An arginine on a helix of the molybdopterin synthase catalytic subunit from Corynebacterium was the landmark of this binding site. Around it lay a second helix bearing a lysine and two glutamates, and a pair of tryptophans on strands. The binder was a nanobody. All structures and binding effects described here were computed, and none was measured in a laboratory.

Target sequence: MIYSRIRNDSIDVSALAGKVACDEAGAIATFDGRVRNHDHGHVVTKLTYSAHPSAEKIIAEVCAEIGEKYALHGIAVEHRTGDLAIGDTALGAAVSSSHRHDSFDALTELVDEIKARLPIWKQQFFPDGTYEWSNCA

Starting nanobody: QVQLVESGGGMVQPGGSLRLSCAASGFTFPPRYESWVRRAPGKGPEWVSTIYISDGTINYADSVKGRFTISRDNAKNTLYLQMNSLKPEDTALYYCAALAKYPTGWHWGQGTQVTVSS

Structure prediction before any mutation:
Amino acid sequence: MIYSRIRNDSIDVSALAGKVACDEAGAIATFDGRVRNHDHGHVVTKLTYSAHPSAEKIIAEVCAEIGEKYALHGIAVEHRTGDLAIGDTALGAAVSSSHRHDSFDALTELVDEIKARLPIWKQQFFPDGTYEWSNCA
Amino acid sequence: QVQLVESGGGMVQPGGSLRLSCAASGFTFPPRYESWVRRAPGKGPEWVSTIYISDGTINYADSVKGRFTISRDNAKNTLYLQMNSLKPEDTALYYCAALAKYPTGWHWGQGTQVTVSS
């Protein structure tokens, strides 16, 4: 079971864990990538994410490759676009497997590959009302 | 060492055409994707077009559909962007980008300037 999506509203990581749950899954691992109040030593007040139209295809490809490499029961991933406040989930992921090592290893690589491959731009806002764009998520 | 070198930028009147080139070298394996990205003055970056090397799938930003054509010459390892019906809004620094397979990551050229003005 593989589920992936780019969405412009709130991500519920517990719901992603629910999507990958099954009776054969002895392990579920989740990742909750949240907006921090600092980046490179600067205070951040909010973020805006925008994505290339191919982002849905790319995230699905990453999930398919991870599913081929690891013995998993399920993969569920969402990345958020639009305006995010401090503490909002930007990237949520869940994987399930029979035993914990497959879930941990798969989740680590899944998140690393998404961060490396997903074509998303980040606009960070600062307390004085200024902003800057970054080419990494 | 991976290198991407853009060329073909310049000044052109509205309605004109330009063809951008991006010569690629130093990849151990063909990249996963090759893309054009532009950055207009005072604006954030904008993905313009992407070609998926493995299957040839092509995507365009809505703002350029029907006017721009991405293509690739595999023998020359060169990516192209044919830009027709240029508008002042297309004025930007245009970058070539490629997603490498190993190590995984995006590589960027230095950019080529396109200026569309009367």

Residues are numbered sequentially along each chain, not by an antibody scheme. Initially, the binder's Arg32, Leu99, Thr104 and Trp106 gathered around that arginine, target Arg117. CDR1 and CDR2 met the second helix, while framework residues covered target Trp121 and Trp133. Each round mutated the template, meaning the best nanobody so far.

Round 1 changed arginine 32 to tyrosine, tyrosine 33 to leucine and alanine 100 to glycine. These mutations seemed to leave predicted affinity far lower, and were discarded. In CDR1, Arg32 had formed a salt bridge with target Glu65, while Tyr33 had rested on target Ile58 and hydrogen-bonded to Glu61. Tyrosine lacks the charge and leucine the hydroxyl, which may explain why no reliable complex emerged.

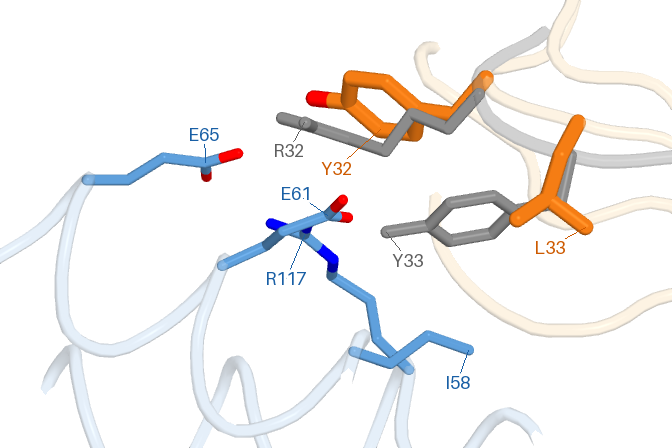
Tyrosine 33 to leucine and arginine 32 to tyrosine, with old side chains gray, new ones orange, and target Ile58, Glu61, Glu65 and Arg117 blue. Each close-up shows one of several predicted models, with close polar atoms joined by dashes; the description keeps to bonds found in a majority of the models.

Round 2 changed tyrosine 52 to phenylalanine, asparagine 59 to leucine and lysine 101 to tyrosine. Predicted binding improved, and this variant became the template. In CDR2, Tyr52 had leaned on target Lys57 alone, whereas Phe52 also reached Ser54, Ile58 and Glu61. Leu59 settled against target Ser54, which asparagine had only grazed. Less polar side chains may have seated the loop better, although no mutation was tested alone. Position 101 in CDR3 made no steady contact before or after, while the framework gained contacts with target Cys136 and Ala137.

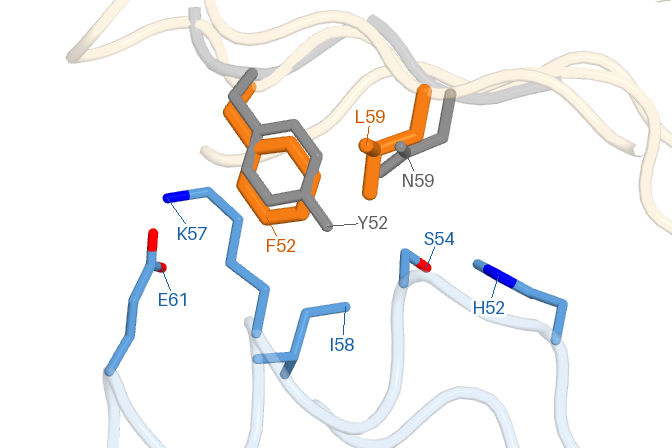
Tyrosine 52 to phenylalanine and asparagine 59 to leucine, with target His52, Ser54, Lys57, Ile58 and Glu61.

Round 3 changed tyrosine 33 to phenylalanine, phenylalanine 52 to tryptophan and aspartate 55 to glutamate. The variant was dropped, being predicted to bind far worse. It could not be placed with confidence. Phe33 lacked the hydroxyl for Tyr33's hydrogen bonds, now made to target Glu61 and Arg117. The larger CDR2 residues might also have crowded the helix, where binder Asp55 had paired with target Lys57.

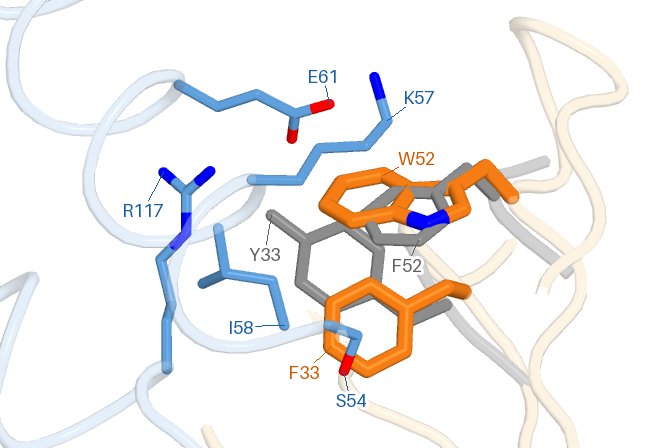
Phenylalanine 52 to tryptophan and tyrosine 33 to phenylalanine, overlaid on the template's pose, with target Lys57, Ile58, Glu61 and Arg117.

Round 4 changed threonine 57 to serine and leucine 59 to asparagine. Against the template, modelled binding was weaker, so neither was kept. Binder Thr57 had rested against target Lys57, which serine, a methyl group smaller, scarcely reached. Asn59 still met target Ser54. The framework lost its contacts with target Cys136 and Ala137, and a new hydrogen bond from binder Trp47 to the backbone of target Pro119 apparently did not compensate.

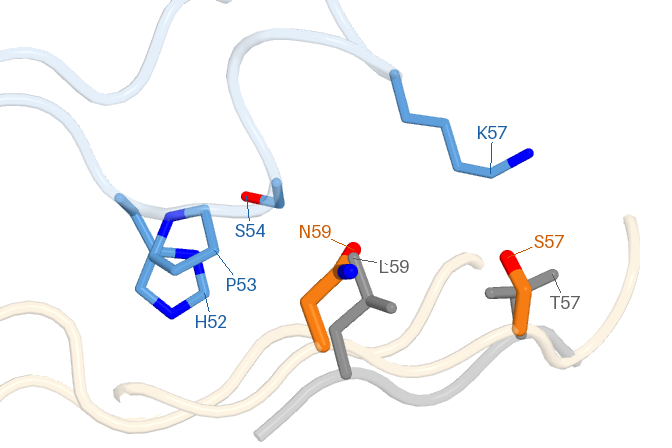
Leucine 59 to asparagine and threonine 57 to serine, with target His52, Pro53, Ser54 and Lys57.

Round 5 changed tyrosine 33 to phenylalanine, phenylalanine 52 to aspartate and leucine 99 to valine. The computed effect was highly detrimental, and the template stood. With no dependable structure, the causes could only be inferred. Aspartate would put negative charge near target Glu61 in place of a well-packed ring, Phe33 again lacked the hydroxyl, and valine might fall short of target Arg117.

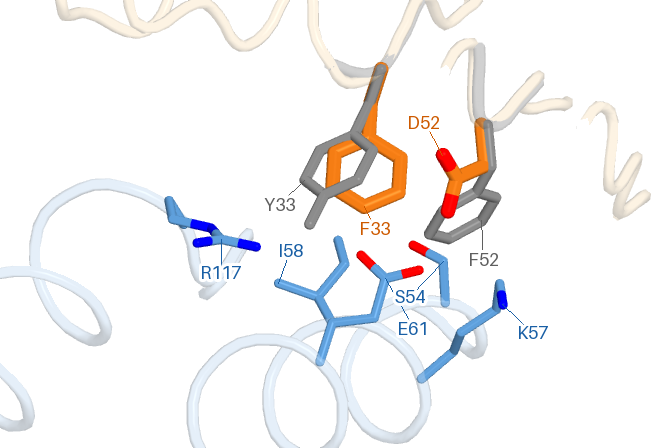
Tyrosine 33 to phenylalanine and phenylalanine 52 to aspartate, overlaid on the template's pose, with target Lys57, Ile58, Glu61 and Arg117.

Round 6 changed proline 31 to isoleucine and glutamate 34 to methionine. The pair appeared to leave predicted affinity higher, and both entered the template. Neither CDR1 position touched the target steadily before or after, so the contacts did not explain the gain.

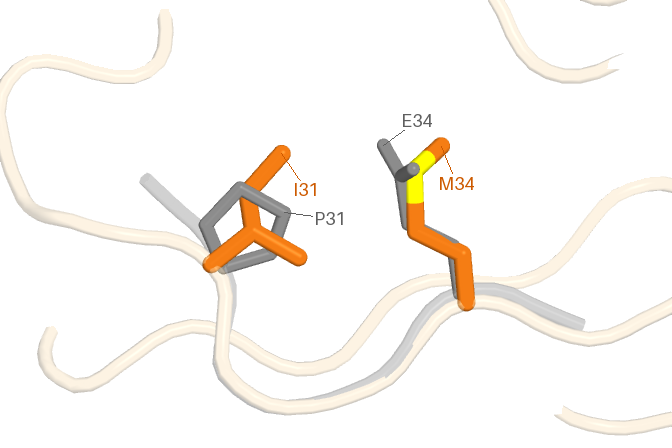
Proline 31 to isoleucine and glutamate 34 to methionine, with no target residue near enough to draw.

Round 7 changed arginine 32 to tyrosine, threonine 57 to glutamine and leucine 99 to tyrosine. Expected binding was greatly reduced, and the mutations were set aside. No clear binding arrangement was found. Tyr32 could not keep the salt bridge to target Glu65, and two new rings may have been too bulky beside target Arg117.

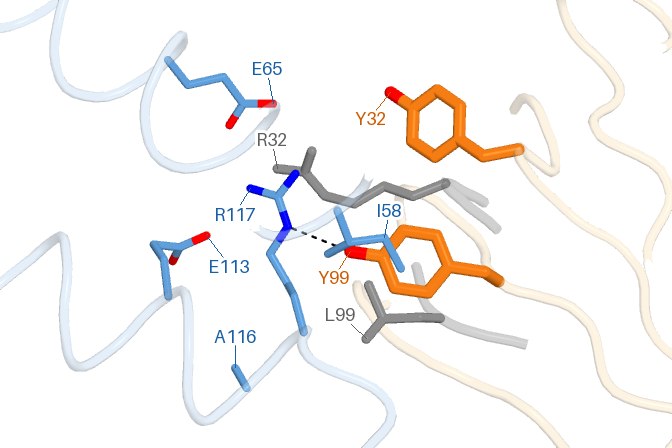
Leucine 99 to tyrosine and arginine 32 to tyrosine, with target Ile58, Glu65, Glu113, Ala116 and Arg117.

Round 8 changed isoleucine 58 to threonine and proline 103 to serine. The variant was kept as the template, being predicted to bind better. Binder position 58 in CDR2 remained without a steady contact, and Ser103 in CDR3 gained only a glancing one with target Ala116. Removing proline might have relaxed the loop, but the contacts offered little explanation.

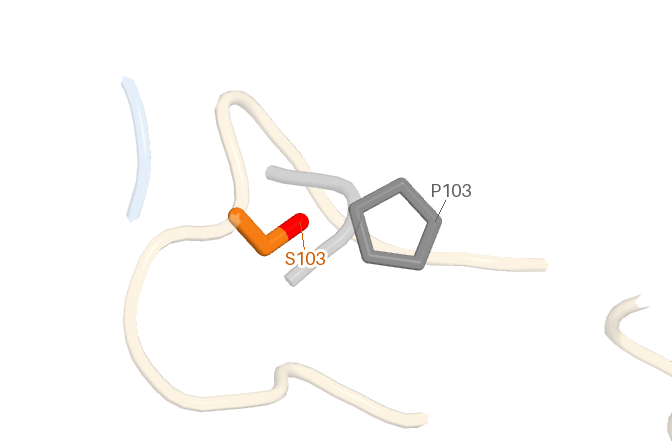
Proline 103 to serine, with no target residue near enough to draw.

Round 9 changed arginine 32 to tryptophan, glycine 105 to valine and tryptophan 106 to leucine. Relative to the template, which was retained, computed binding was much weaker. The complex became uncertain. In CDR3, Trp106 had hydrogen-bonded to the backbone of target Arg117, which a leucine side chain cannot do. Arg32's charge was also gone, and valine added bulk where glycine had brushed target Ala116.

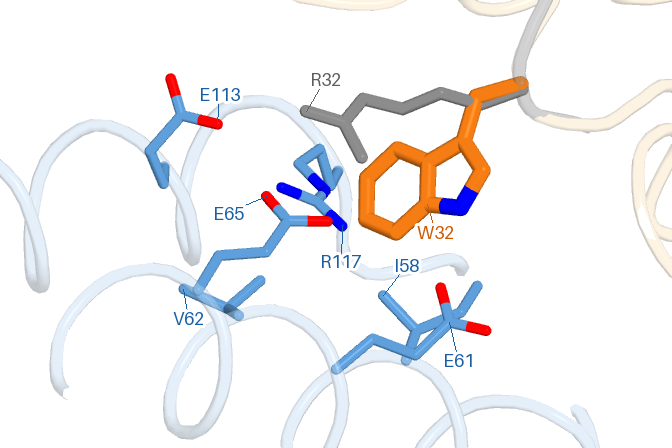
Arginine 32 to tryptophan, overlaid on the template's pose, with target Glu61, Glu65, Glu113 and Arg117.

Round 10 changed phenylalanine 52 to tyrosine and threonine 104 to arginine. The predicted effect on binding was strongly unfavorable, and both were rejected. Tyr52 kept only target Lys57, giving up Ser54, Ile58 and Glu61. Binder Thr50 and Thr57 lost their packing, and Asp55 its salt bridge. This mirrored round 2, suggesting that the added hydroxyl unseated CDR2. Arg104, like the threonine, merely skimmed target Ala116, though its charge could have contributed.

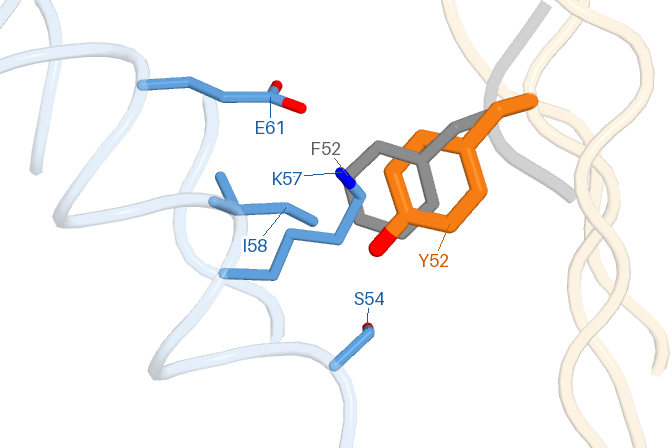
Phenylalanine 52 to tyrosine, with target Ser54, Lys57, Ile58 and Glu61.

Round 11 changed serine 103 to phenylalanine and tryptophan 106 to lysine. Together they seemed to leave modelled affinity far lower, so the template stayed. No convincing complex formed. Lysine replaced a rigid hydrogen-bond donor with a flexible positive charge, plausibly a poor neighbor for target Arg117, while Phe103 added bulk near target Ala116.

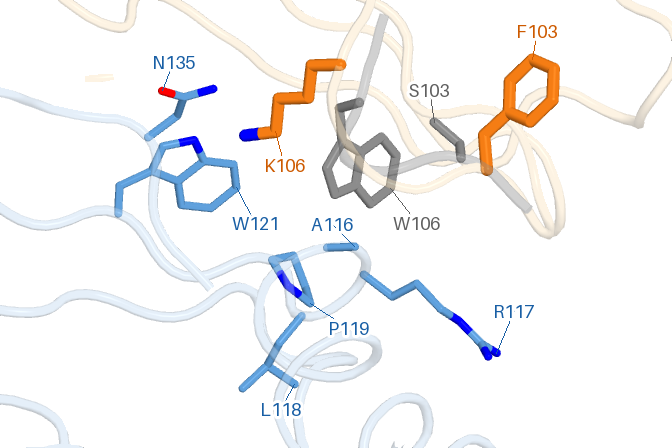
Tryptophan 106 to lysine and serine 103 to phenylalanine, with target Ala116, Arg117, Pro119 and Trp121.

Round 12 changed isoleucine 53 to glycine, threonine 57 to serine and leucine 59 to asparagine. Predicted binding was reduced, and none was carried forward. Binder position 53 had no steady contact either way, Ser57 traded packing for a hydrogen bond to target Lys57, and Asn59 stayed against target Ser54. These contacts did not clearly explain the loss, but it agreed with round 4.

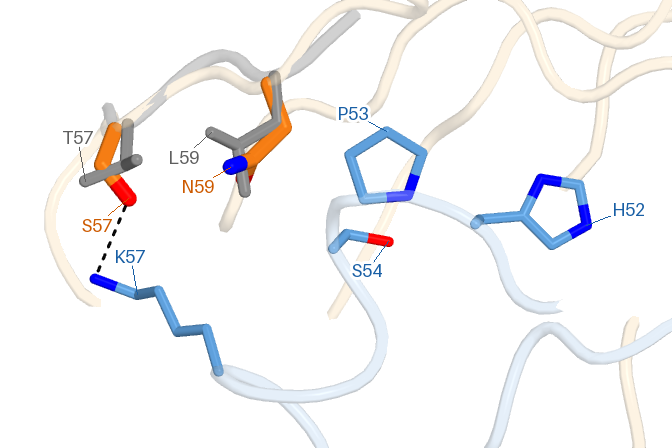
Leucine 59 to asparagine and threonine 57 to serine, beside target His52, Pro53, Ser54 and Lys57.

Round 13 changed tyrosine 33 to aspartate and leucine 59 to tyrosine. The variant was abandoned, as it was expected to bind much worse. Its placement was unresolved. Tyr33 had lain against target Ile58 and Arg117 and hydrogen-bonded to Glu61 and Arg117. Aspartate removed that ring and may have been repelled by the glutamate, while Tyr59 needed more room at target Ser54.

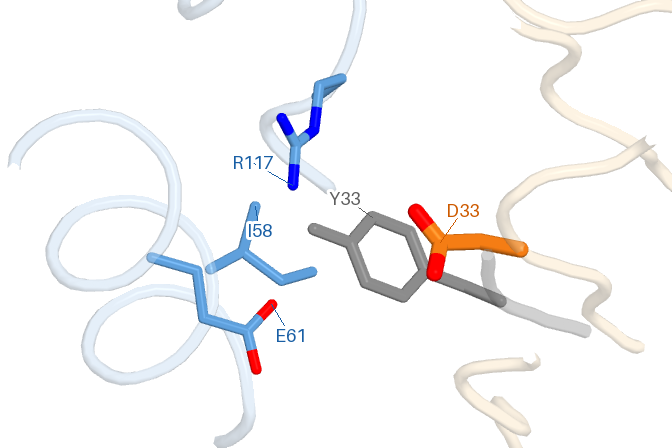
Tyrosine 33 to aspartate, with target Ile58, Glu61 and Arg117.

Round 14 changed tyrosine 33 to valine, phenylalanine 52 to methionine and threonine 104 to serine. Compared with the template, predicted binding was far weaker, and the variant was discarded. There was no trustworthy structure to inspect. Both rings that had met target Ile58 were gone, probably a greater loss than trimming Thr104, which hardly touched the target.

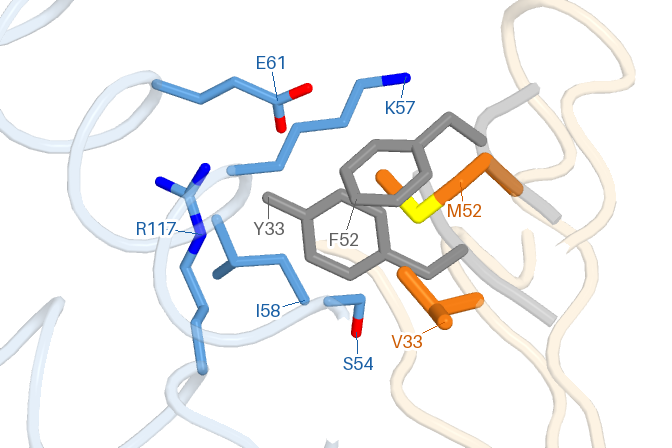
Phenylalanine 52 to methionine and tyrosine 33 to valine, with target Ser54, Lys57, Ile58, Glu61 and Arg117.

Round 15 changed arginine 32 to glutamine, threonine 50 to serine and tryptophan 106 to tyrosine. The modelled effect was severely detrimental, leaving the template unchanged. Although chemically moderate, these mutations gave no well-defined complex. Glutamine offered target Glu65 no charge, serine offered target Ser54 less surface, and tyrosine may have misplaced the donor for the backbone of target Arg117.

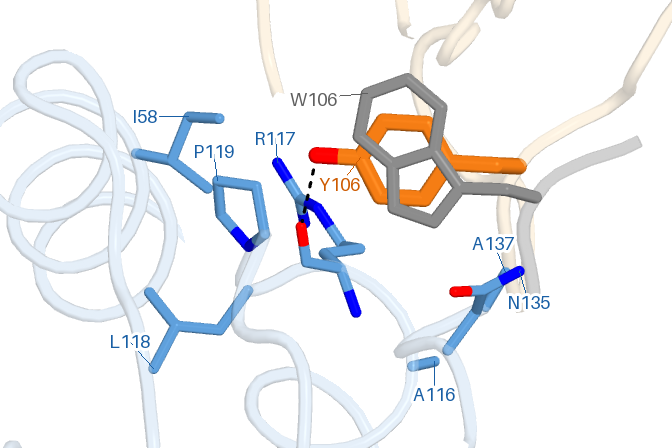
Tryptophan 106 to tyrosine, with target Ala116, Arg117, Leu118, Pro119 and Asn135.

Round 16 changed arginine 32 to histidine and leucine 99 to glutamine. These appeared to leave computed affinity much lower, and were not adopted. The binding geometry was again uncertain. Histidine, short and mostly neutral, was unlikely to preserve the salt bridge to target Glu65, and glutamine put a polar group where leucine had pressed against target Arg117.

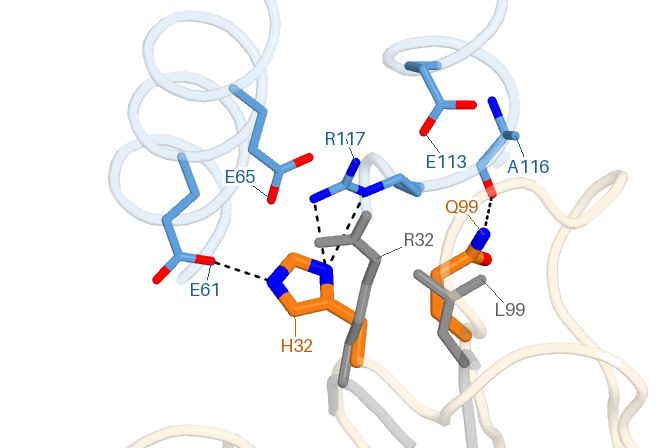
Arginine 32 to histidine and leucine 99 to glutamine, with target Glu61, Glu65, Glu113, Ala116 and Arg117.

The best design was therefore the template from round 8, carrying Ile31, Met34, Phe52, Thr58, Leu59, Tyr101 and Ser103. It was predicted to bind far better than the starting nanobody, through a confidently modelled interface.

Final nanobody: QVQLVESGGGMVQPGGSLRLSCAASGFTFPIRYMSWVRRAPGKGPEWVSTIFISDGTTLYADSVKGRFTISRDNAKNTLYLQMNSLKPEDTALYYCAALAYYSTGWHWGQGTQVTVSS

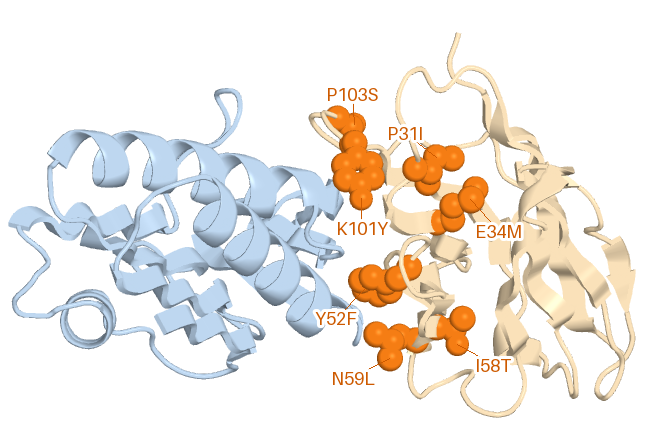
The final complex, with the target pale blue, the binder pale orange and side chains that differ from the start as orange spheres.

Overall, the predictions favored a binder with a long positive side chain at 32 for target Glu65, and tyrosine at 33, offering both ring and hydroxyl to target Ile58, Glu61 and Arg117. They also favored binder Leu99 against target Arg117 and Trp106 bonded to its backbone. These assignments remained inferences, because each position was only mutated alongside others. The hydrophobic framework residues Val37, Pro45, Trp47 and Trp108 covered the patch around target Trp121, but were never varied.

In CDR2, the predictions favored phenylalanine at 52 lying along the helix, Thr57 and the acidic Asp55 at target Lys57, and Thr50 and the nonpolar Leu59 at target Ser54. They disfavored combinations that made binder positions 52 or 59 more polar, removed the charge at 32 or the hydroxyl at 33, or replaced Leu99 or Trp106.